Q: The target is an HTH merR-type domain-containing protein from Micromonosporaceae: MPVNPRPTVDPPRRLRATDLAQAAGISVQQVRNYIDLGVLPPVERTASGYRIFTDDHAAALTVARQLAEGHGWARTRDIMRAAHAGDLEAVLAALDASHAEPASRDRAAQRRSLLRLRASAALYAYLQRLKLDVL

The starting binder is a nanobody, numbered sequentially along its chain: QVQLQESGGGLVQAGGSLRLSCAVSGISVSSLAGYWYRQAPGKQRELVAIIDRDGSTSYADSAKGRFTISRDNTKNTVYLQMDNLKPEDTAVYYCNANDDTDSYWGQGTQVTVSS

Backbone model:
Amino acid sequence: MPVNPRPTVDPPRRLRATDLAQAAGISVQQVRNYIDLGVLPPVERTASGYRIFTDDHAAALTVARQLAEGHGWARTRDIMRAAHAGDLEAVLAALDASHAEPASRDRAAQRRSLLRLRASAALYAYLQRLKLDVL
Amino acid sequence: QVQLQESGGGLVQAGGSLRLSCAVSGISVSSLAGYWYRQAPGKQRELVAIIDRDGSTSYADSAKGRFTISRDNTKNTVYLQMDNLKPEDTAVYYCNANDDTDSYWGQGTQVTVSS
């Protein structure tokens, strides 16, 4: 019995942590730190036990980094976990909790608001990739 | 030459506090994402806390509400304040720091929490 179900006619690309690191321009240890943070989708393993990643994991890495710039890592982890659990209501709740912070008119708060706007487009595209939010 | 040096470990009674320091030399700590990991005997190394370059933080569930990661750019140091320590916090604590291309590790500092 195979460990993984057979893919469709066009199977997803198989990636290693080094491929994710190269694509993101970061170290392999930084990729491992993101895995430990829990912001990536579930990871499949080969029969020999090493991890195999796909373009979905690369997309998750990209969106998580952008979300963290606008929302910080605690909220980003909550958002990504909810997305990977297929729980759109929990995604929206985590976003609402982040936006409940007191507003400030300083340049740091304005910059964070702009980063959150950019992250929203990335998050929307990622949710569409996961088939959770189709507008 | 980049070096990370941990300090501040030791023996402490349950309920006590310790502050770990990770002094960074050879690179500005403000350009790094800082991480604290720990490894207890016979267990896998686990992430405890992260502080990213923008100052945002996250914690493992076992650390939330008790541990605080912070950074002092003028001292080029990352800290882990550990409060309400429990015997299960006994481990070697490692500082890890990453820039865009490289990863750096300290040698670790022992924390032992007696009951």

A: Every structure here is predicted, and each verdict on binding is computed from the modelled interface, not measured.

Q: The first round makes D52N, D54L and S58T in the binder's CDR2. D52 rests against target W73 and S58 against target A74, while D54 has no steady partner. What happens?

A: The trio is predicted to destabilize the complex strongly. No reliable pose emerges, so the blame cannot be assigned. The starting design stays as the template, the best design so far.

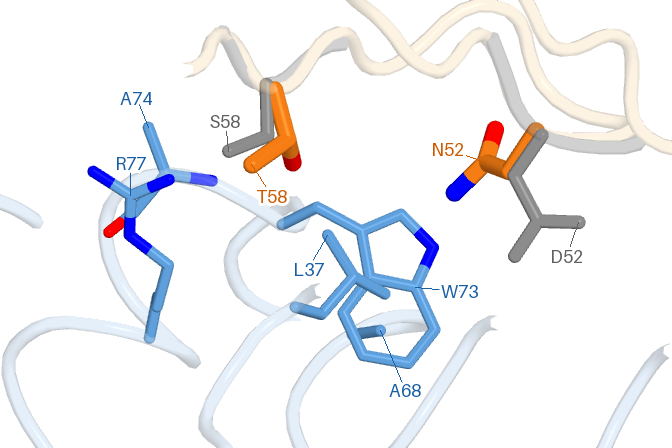
D52N and S58T overlaid on the template's pose near target W73 and A74, with old side chains gray, new ones orange and target residues blue. The close-ups each come from a single predicted structure, whose polar contacts are dashed; the text follows the consensus of the predictions, so the two can differ.

Q: What about D52Q, R53G and S103Y? D52 meets target W73, R53 has no regular contact, and S103 in CDR3 meets target Q29.

A: Marked destabilization is predicted, again without a dependable pose. Both rounds replace D52, which hints that the aspartate matters, though neither isolates it.

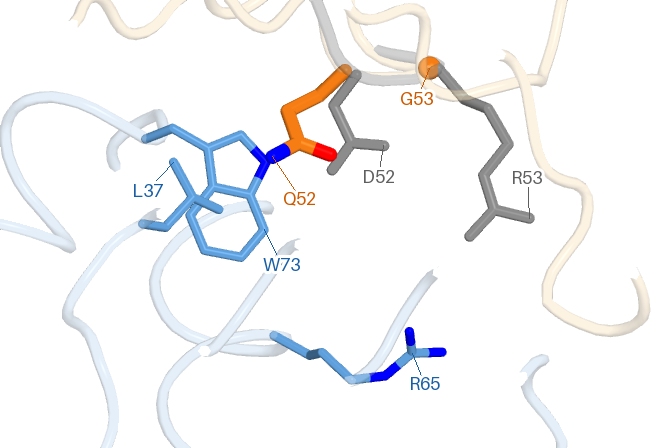
D52Q and R53G overlaid on the template's pose near target L37, R65 and W73.

Q: Next come I50M, R53K and D100Q. I50 in CDR2 lies against target L37, R53 has no partner, and D100 in CDR3 grazes target I26.

A: These are predicted to stabilize the complex greatly, and all three enter the template. M50 reaches both L37 and W73 on the target, Q100 brushes target G25, I26, S27 and Q30, and K53 stays unengaged. Binder S56 also gains a hydrogen bond to the target's W73 backbone. Flexible methionine may fit this hydrophobic patch better than branched isoleucine, but the gain belongs to the set.

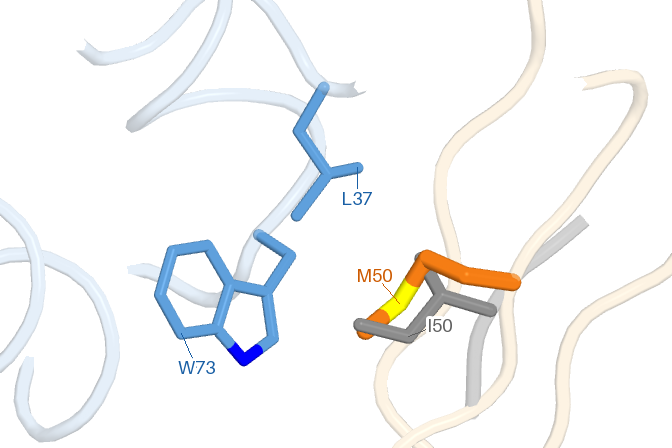
I50M beside target L37 and W73.

Q: Y35 in CDR1 sits against target N33. How does Y35E fare?

A: On its own, it is predicted to destabilize the complex severely, leaving no trustworthy pose. A charged glutamate probably cannot replace the broad ring that tyrosine lays against this helix.

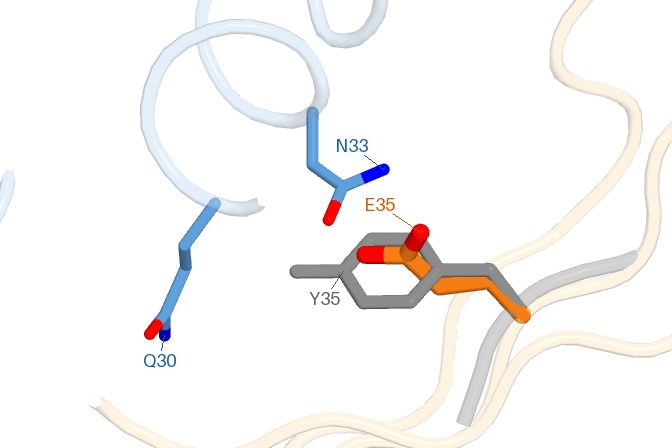
Y35E overlaid on the template's pose near target Q30 and N33.

Q: And S56G, T57Y and S58D in CDR2? S56 hydrogen-bonds to the target's W73 backbone, T57 pairs backbone to backbone with target A74, and S58 now leans on W73.

A: The prediction is a less stable complex. D58 contacts target L37 and forms a salt bridge with target R77, but binder D61 loses its bridges to target R77 and R81. G56 has no lasting contact, and Y57 only skims A74. The new charge pair seems a poor trade for the bonds lost.

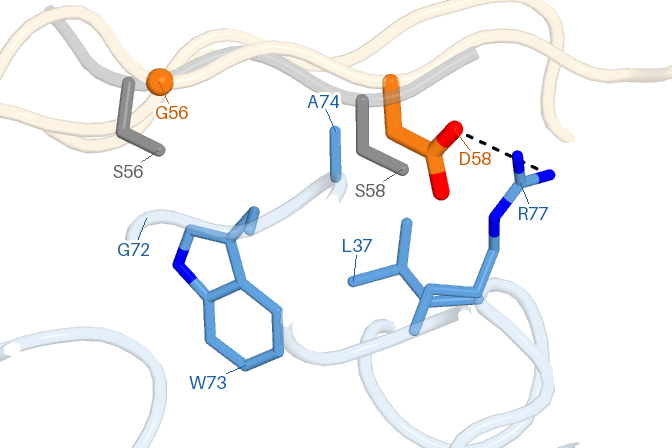
S58D and S56G near target L37, W73, A74 and R77.

Q: Take M50F, S58M and S103H. On the target, M50 covers L37 and W73, S58 touches W73, and S103 touches Q29.

A: This set is predicted to destabilize the complex considerably. F50 and H103 keep the same partners, while M58 shifts to target L37 and R77. Binder N98 switches its hydrogen bond from target N33 to Q30. These modest rearrangements do not explain so large a setback.

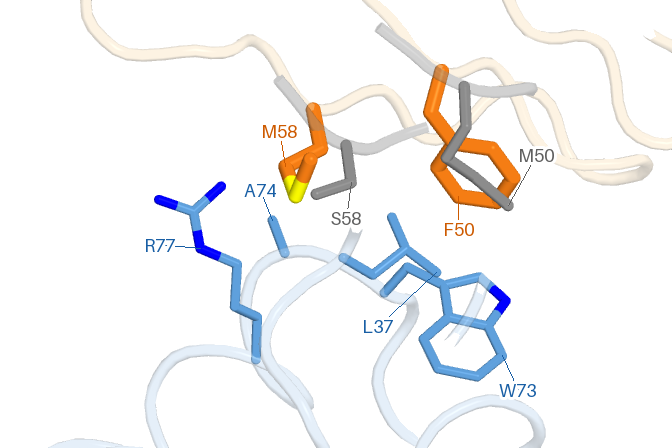
S58M and M50F among target L37, W73, A74 and R77.

Q: What does S58F do alone, replacing the serine beside target W73?

A: It is predicted to destabilize the complex. The ring settles against target L37 and R77, but three links disappear: binder S56 to target W73, binder T57 to target A74, and binder D61 to target R81. Bulk here probably pushes CDR2 away from the target's backbone.

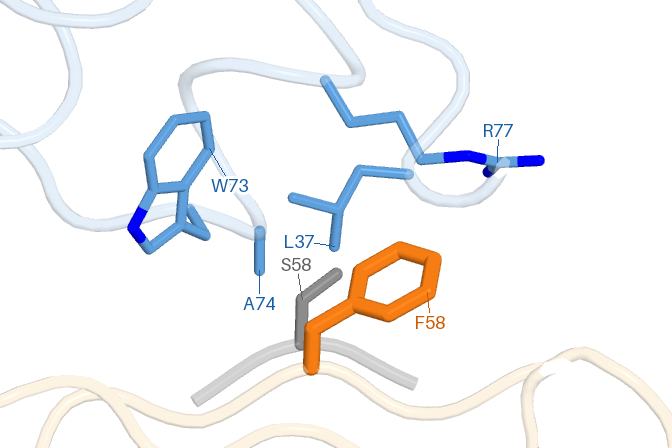
S58F with target L37, W73, A74 and R77.

Q: D52 both presses against target W73 and hydrogen-bonds to it. What follows from D52Y?

A: A large predicted loss of stability, with no convincing pose. This suggests that the tryptophan is better served by a compact hydrogen-bond acceptor than by another aromatic ring.

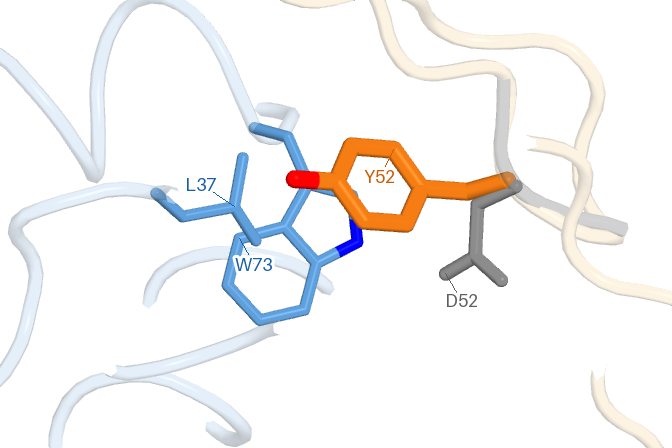
D52Y overlaid on the template's pose near target L37 and W73.

Q: Now Y35A, Y59F and S103H. Y35 rests on target N33, Y59 in CDR2 grazes target R77, and S103 meets target Q29.

A: Together they are predicted to destabilize the complex sharply, and the binder's placement becomes uncertain. Losing the Y35 ring is a plausible cause, given Y35E, although the other changes may contribute.

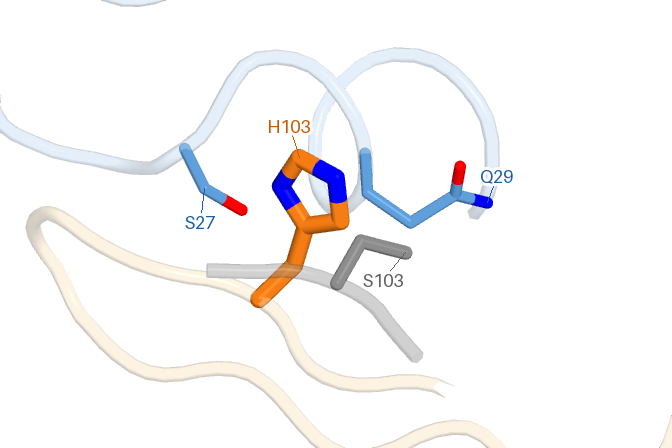
S103H near target S27 and Q29.

Q: T101 in CDR3 makes only glancing contact with target S27. What about T101R?

A: That change is predicted to stabilize the complex and joins the template. R101 lies against G25 in a target loop. Elsewhere, binder Y35 gains packing and a hydrogen bond with target Q30, and binder Y37 gains packing with target N33, while binder N98 loses its bond to N33. Arginine's reach may help seat this whole face of the nanobody.

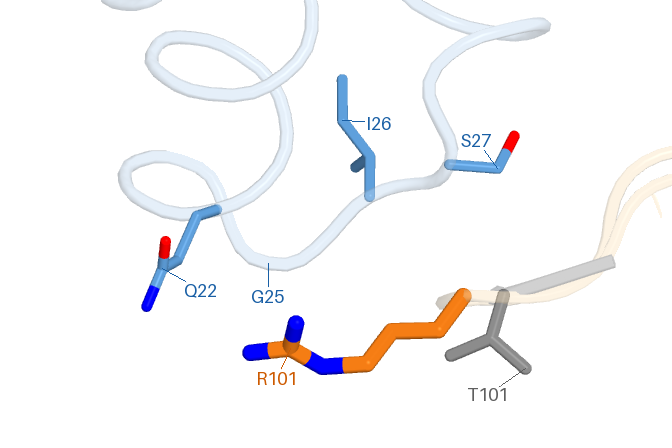
T101R beside target Q22, G25, I26 and S27.

Q: How do A33Y, D52L and S58L fare? A33 in CDR1 just reaches target Q30, D52 bonds to target W73, and S58 sits against that same tryptophan.

A: They are predicted to destabilize the complex heavily, and no clear pose remains. Leucine cannot make the D52 side-chain hydrogen bond, and the larger residues at 33 and 58 may crowd the interface.

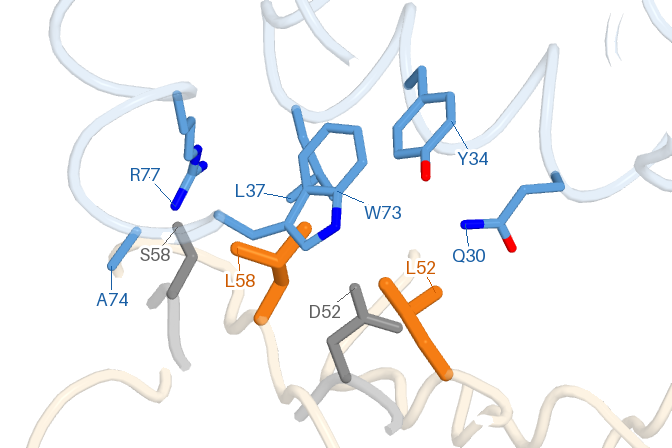
S58L and D52L near target L37, W73, A74 and R77.

Q: Consider M50I, S58A and Q100N. M50 spans target L37 and W73, S58 adjoins W73, and Q100 brushes the target loop from G25 to S27.

A: The modelled complex is greatly destabilized, with no settled arrangement. Returning to isoleucine may give up methionine's reach to W73, but this round cannot separate the three effects.

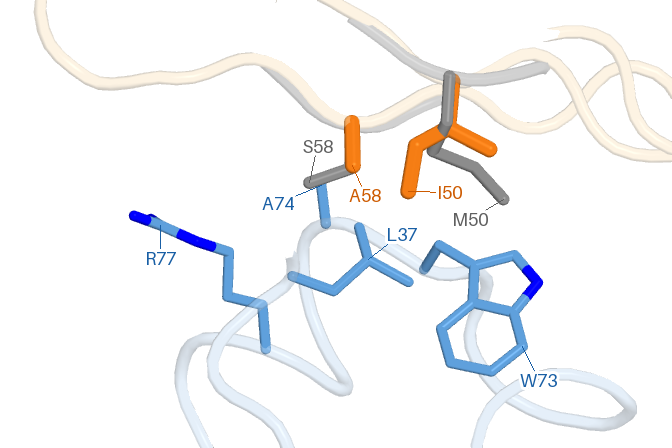
M50I and S58A overlaid on the template's pose near target L37 and W73.

Q: Suppose S58A comes with N96T and R101K instead. S58 touches target W73, N96 in CDR3 hydrogen-bonds to target N33, and R101 rests on target G25.

A: Strong destabilization is predicted here too, without a reliable pose. Threonine may be too short for the N33 bond, and lysine lacks arginine's flat tip, but neither idea is tested alone.

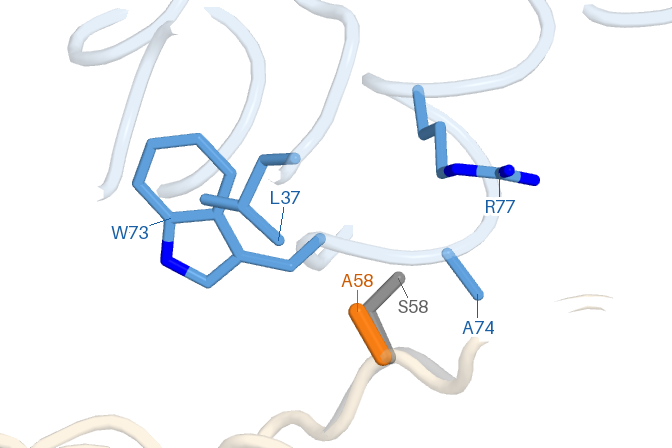
S58A overlaid on the template's pose near target W73 and A74.

Q: What of D52G, S56R and D102Y? D52 bonds to target W73, S56 bonds to its backbone, and D102 in CDR3 skims target S27.

A: The combination is predicted to destabilize the complex severely, leaving the pose unresolved. Altering two partners of W73 at once is a likely reason.

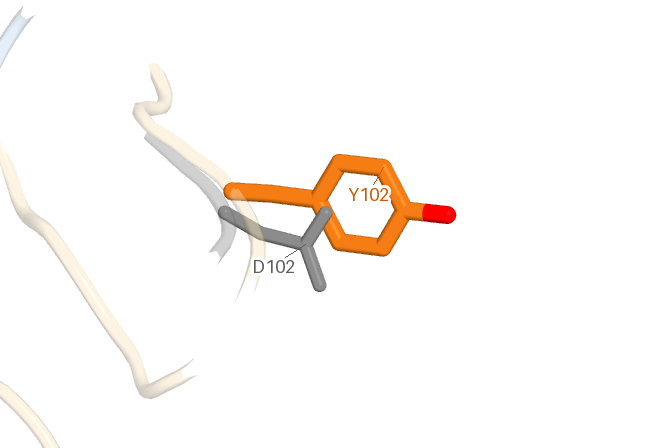
D102Y overlaid on the template's pose, with no target residue close enough to draw.

Q: R101 lies against target G25. What happens with R101L alone?

A: The complex is predicted to be far less stable, with no credible pose. Leucine is shorter than arginine and, unlike both arginine and the original threonine, has a wholly nonpolar side chain. It may suit the polar backbone of this loop poorly.

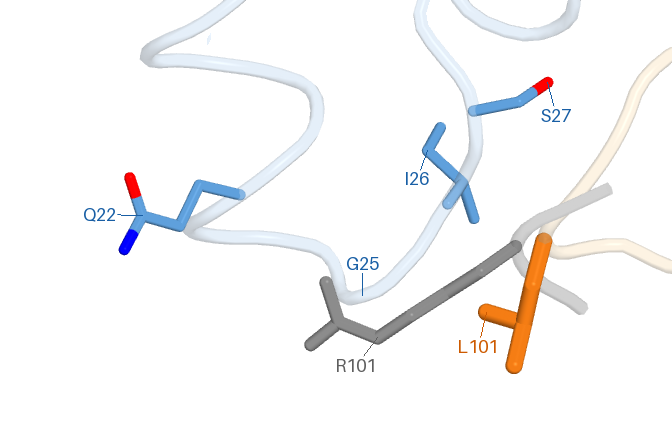
R101L overlaid on the template's pose near target Q22, G25, I26 and S27.

Q: Next are S28T, A33D and S58A. S28 in CDR1 has no steady partner, A33 lightly touches target Q30, and S58 leans on target W73.

A: These are predicted to stabilize the complex, and the template takes all three. D33 hydrogen-bonds to Q30, A58 keeps the W73 contact, and T28 remains unengaged. Binder R101 now also lies against target I26. The new hydrogen bond is a reasonable explanation, though it is not isolated. Since alanine is tolerated at 58 here, the earlier losses involving S58A may stem from its companions.

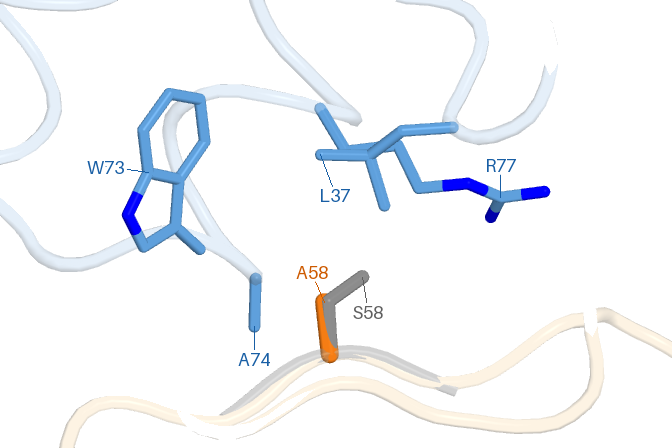
S58A with target L37, W73, A74 and R77.

Q: And Y35F, D52P and S103G? Y35 bonds to target Q30 and rests on both Q30 and N33, D52 bonds to target W73, and S103 meets target Q29.

A: They are predicted to destabilize the complex markedly. F35 still touches N33 and P52 still touches W73, but both hydrogen bonds vanish, and G103 hardly reaches Q29. Binder M50 regains target L37 and binder N98 bonds to target N33. However, binder Y37 loses its packing with N33, T57 its bond to target A74, and R101 its contact with target G25. Packing alone at 35 and 52 may be insufficient.

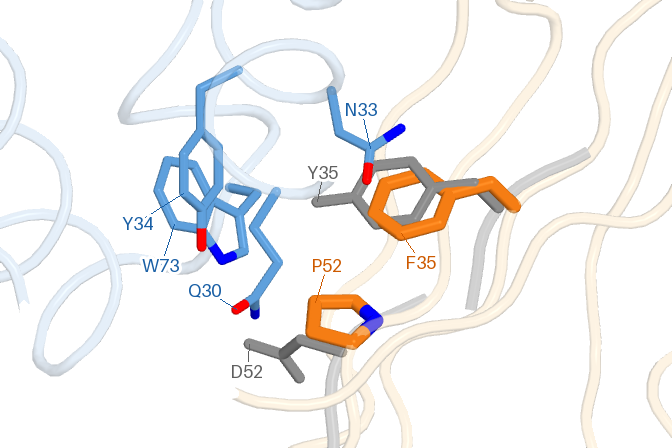
Y35F and D52P near target Q30, N33, Y34 and W73.

Q: Which design comes out best overall?

A: The one carrying S28T, A33D, I50M, R53K, S58A, D100Q and T101R. It has a confidently modelled interface and is predicted to form a far more stable complex than the starting design does: QVQLQESGGGLVQAGGSLRLSCAVSGITVSSLDGYWYRQAPGKQRELVAMIDKDGSTAYADSAKGRFTISRDNTKNTVYLQMDNLKPEDTAVYYCNANDQRDSYWGQGTQVTVSS

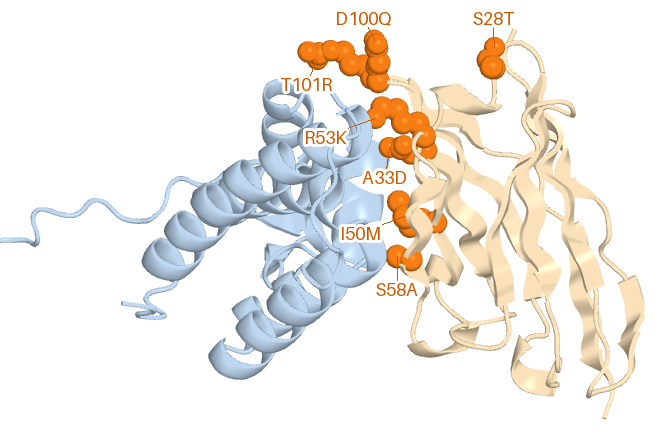
The whole final complex, with the target pale blue, the binder pale orange and side chains that differ from the start as orange spheres.

Q: What does this target want from a binder?

A: The predictions favor a hydrogen-bond network along the target's Q29 to L37 helical stretch. Binder D33, Y35 and N98 bond to target Q30, binder N96 and Y37 to target N33, and Y37 also to target D36. Packing flanks this network, with binder L47 against target D36 and L37, and binder S103 and W105 against target Q29.

Around target W73, they favor flexible methionine at binder position 50, aspartate at 52 and a small serine or alanine at 58. That arrangement leaves binder S56 and T57 bonded to the target's backbone, and acidic D61 paired with target R77 and R81. At the target's G25 to S27 loop, they favor a long, polar-tipped arginine at binder position 101, beside a backbone hydrogen bond from Q100.

They disfavor replacing binder Y35 or D52, enlarging position 58, and putting leucine at 101. New contacts that come at the cost of several established hydrogen bonds or salt bridges tend to lower predicted stability.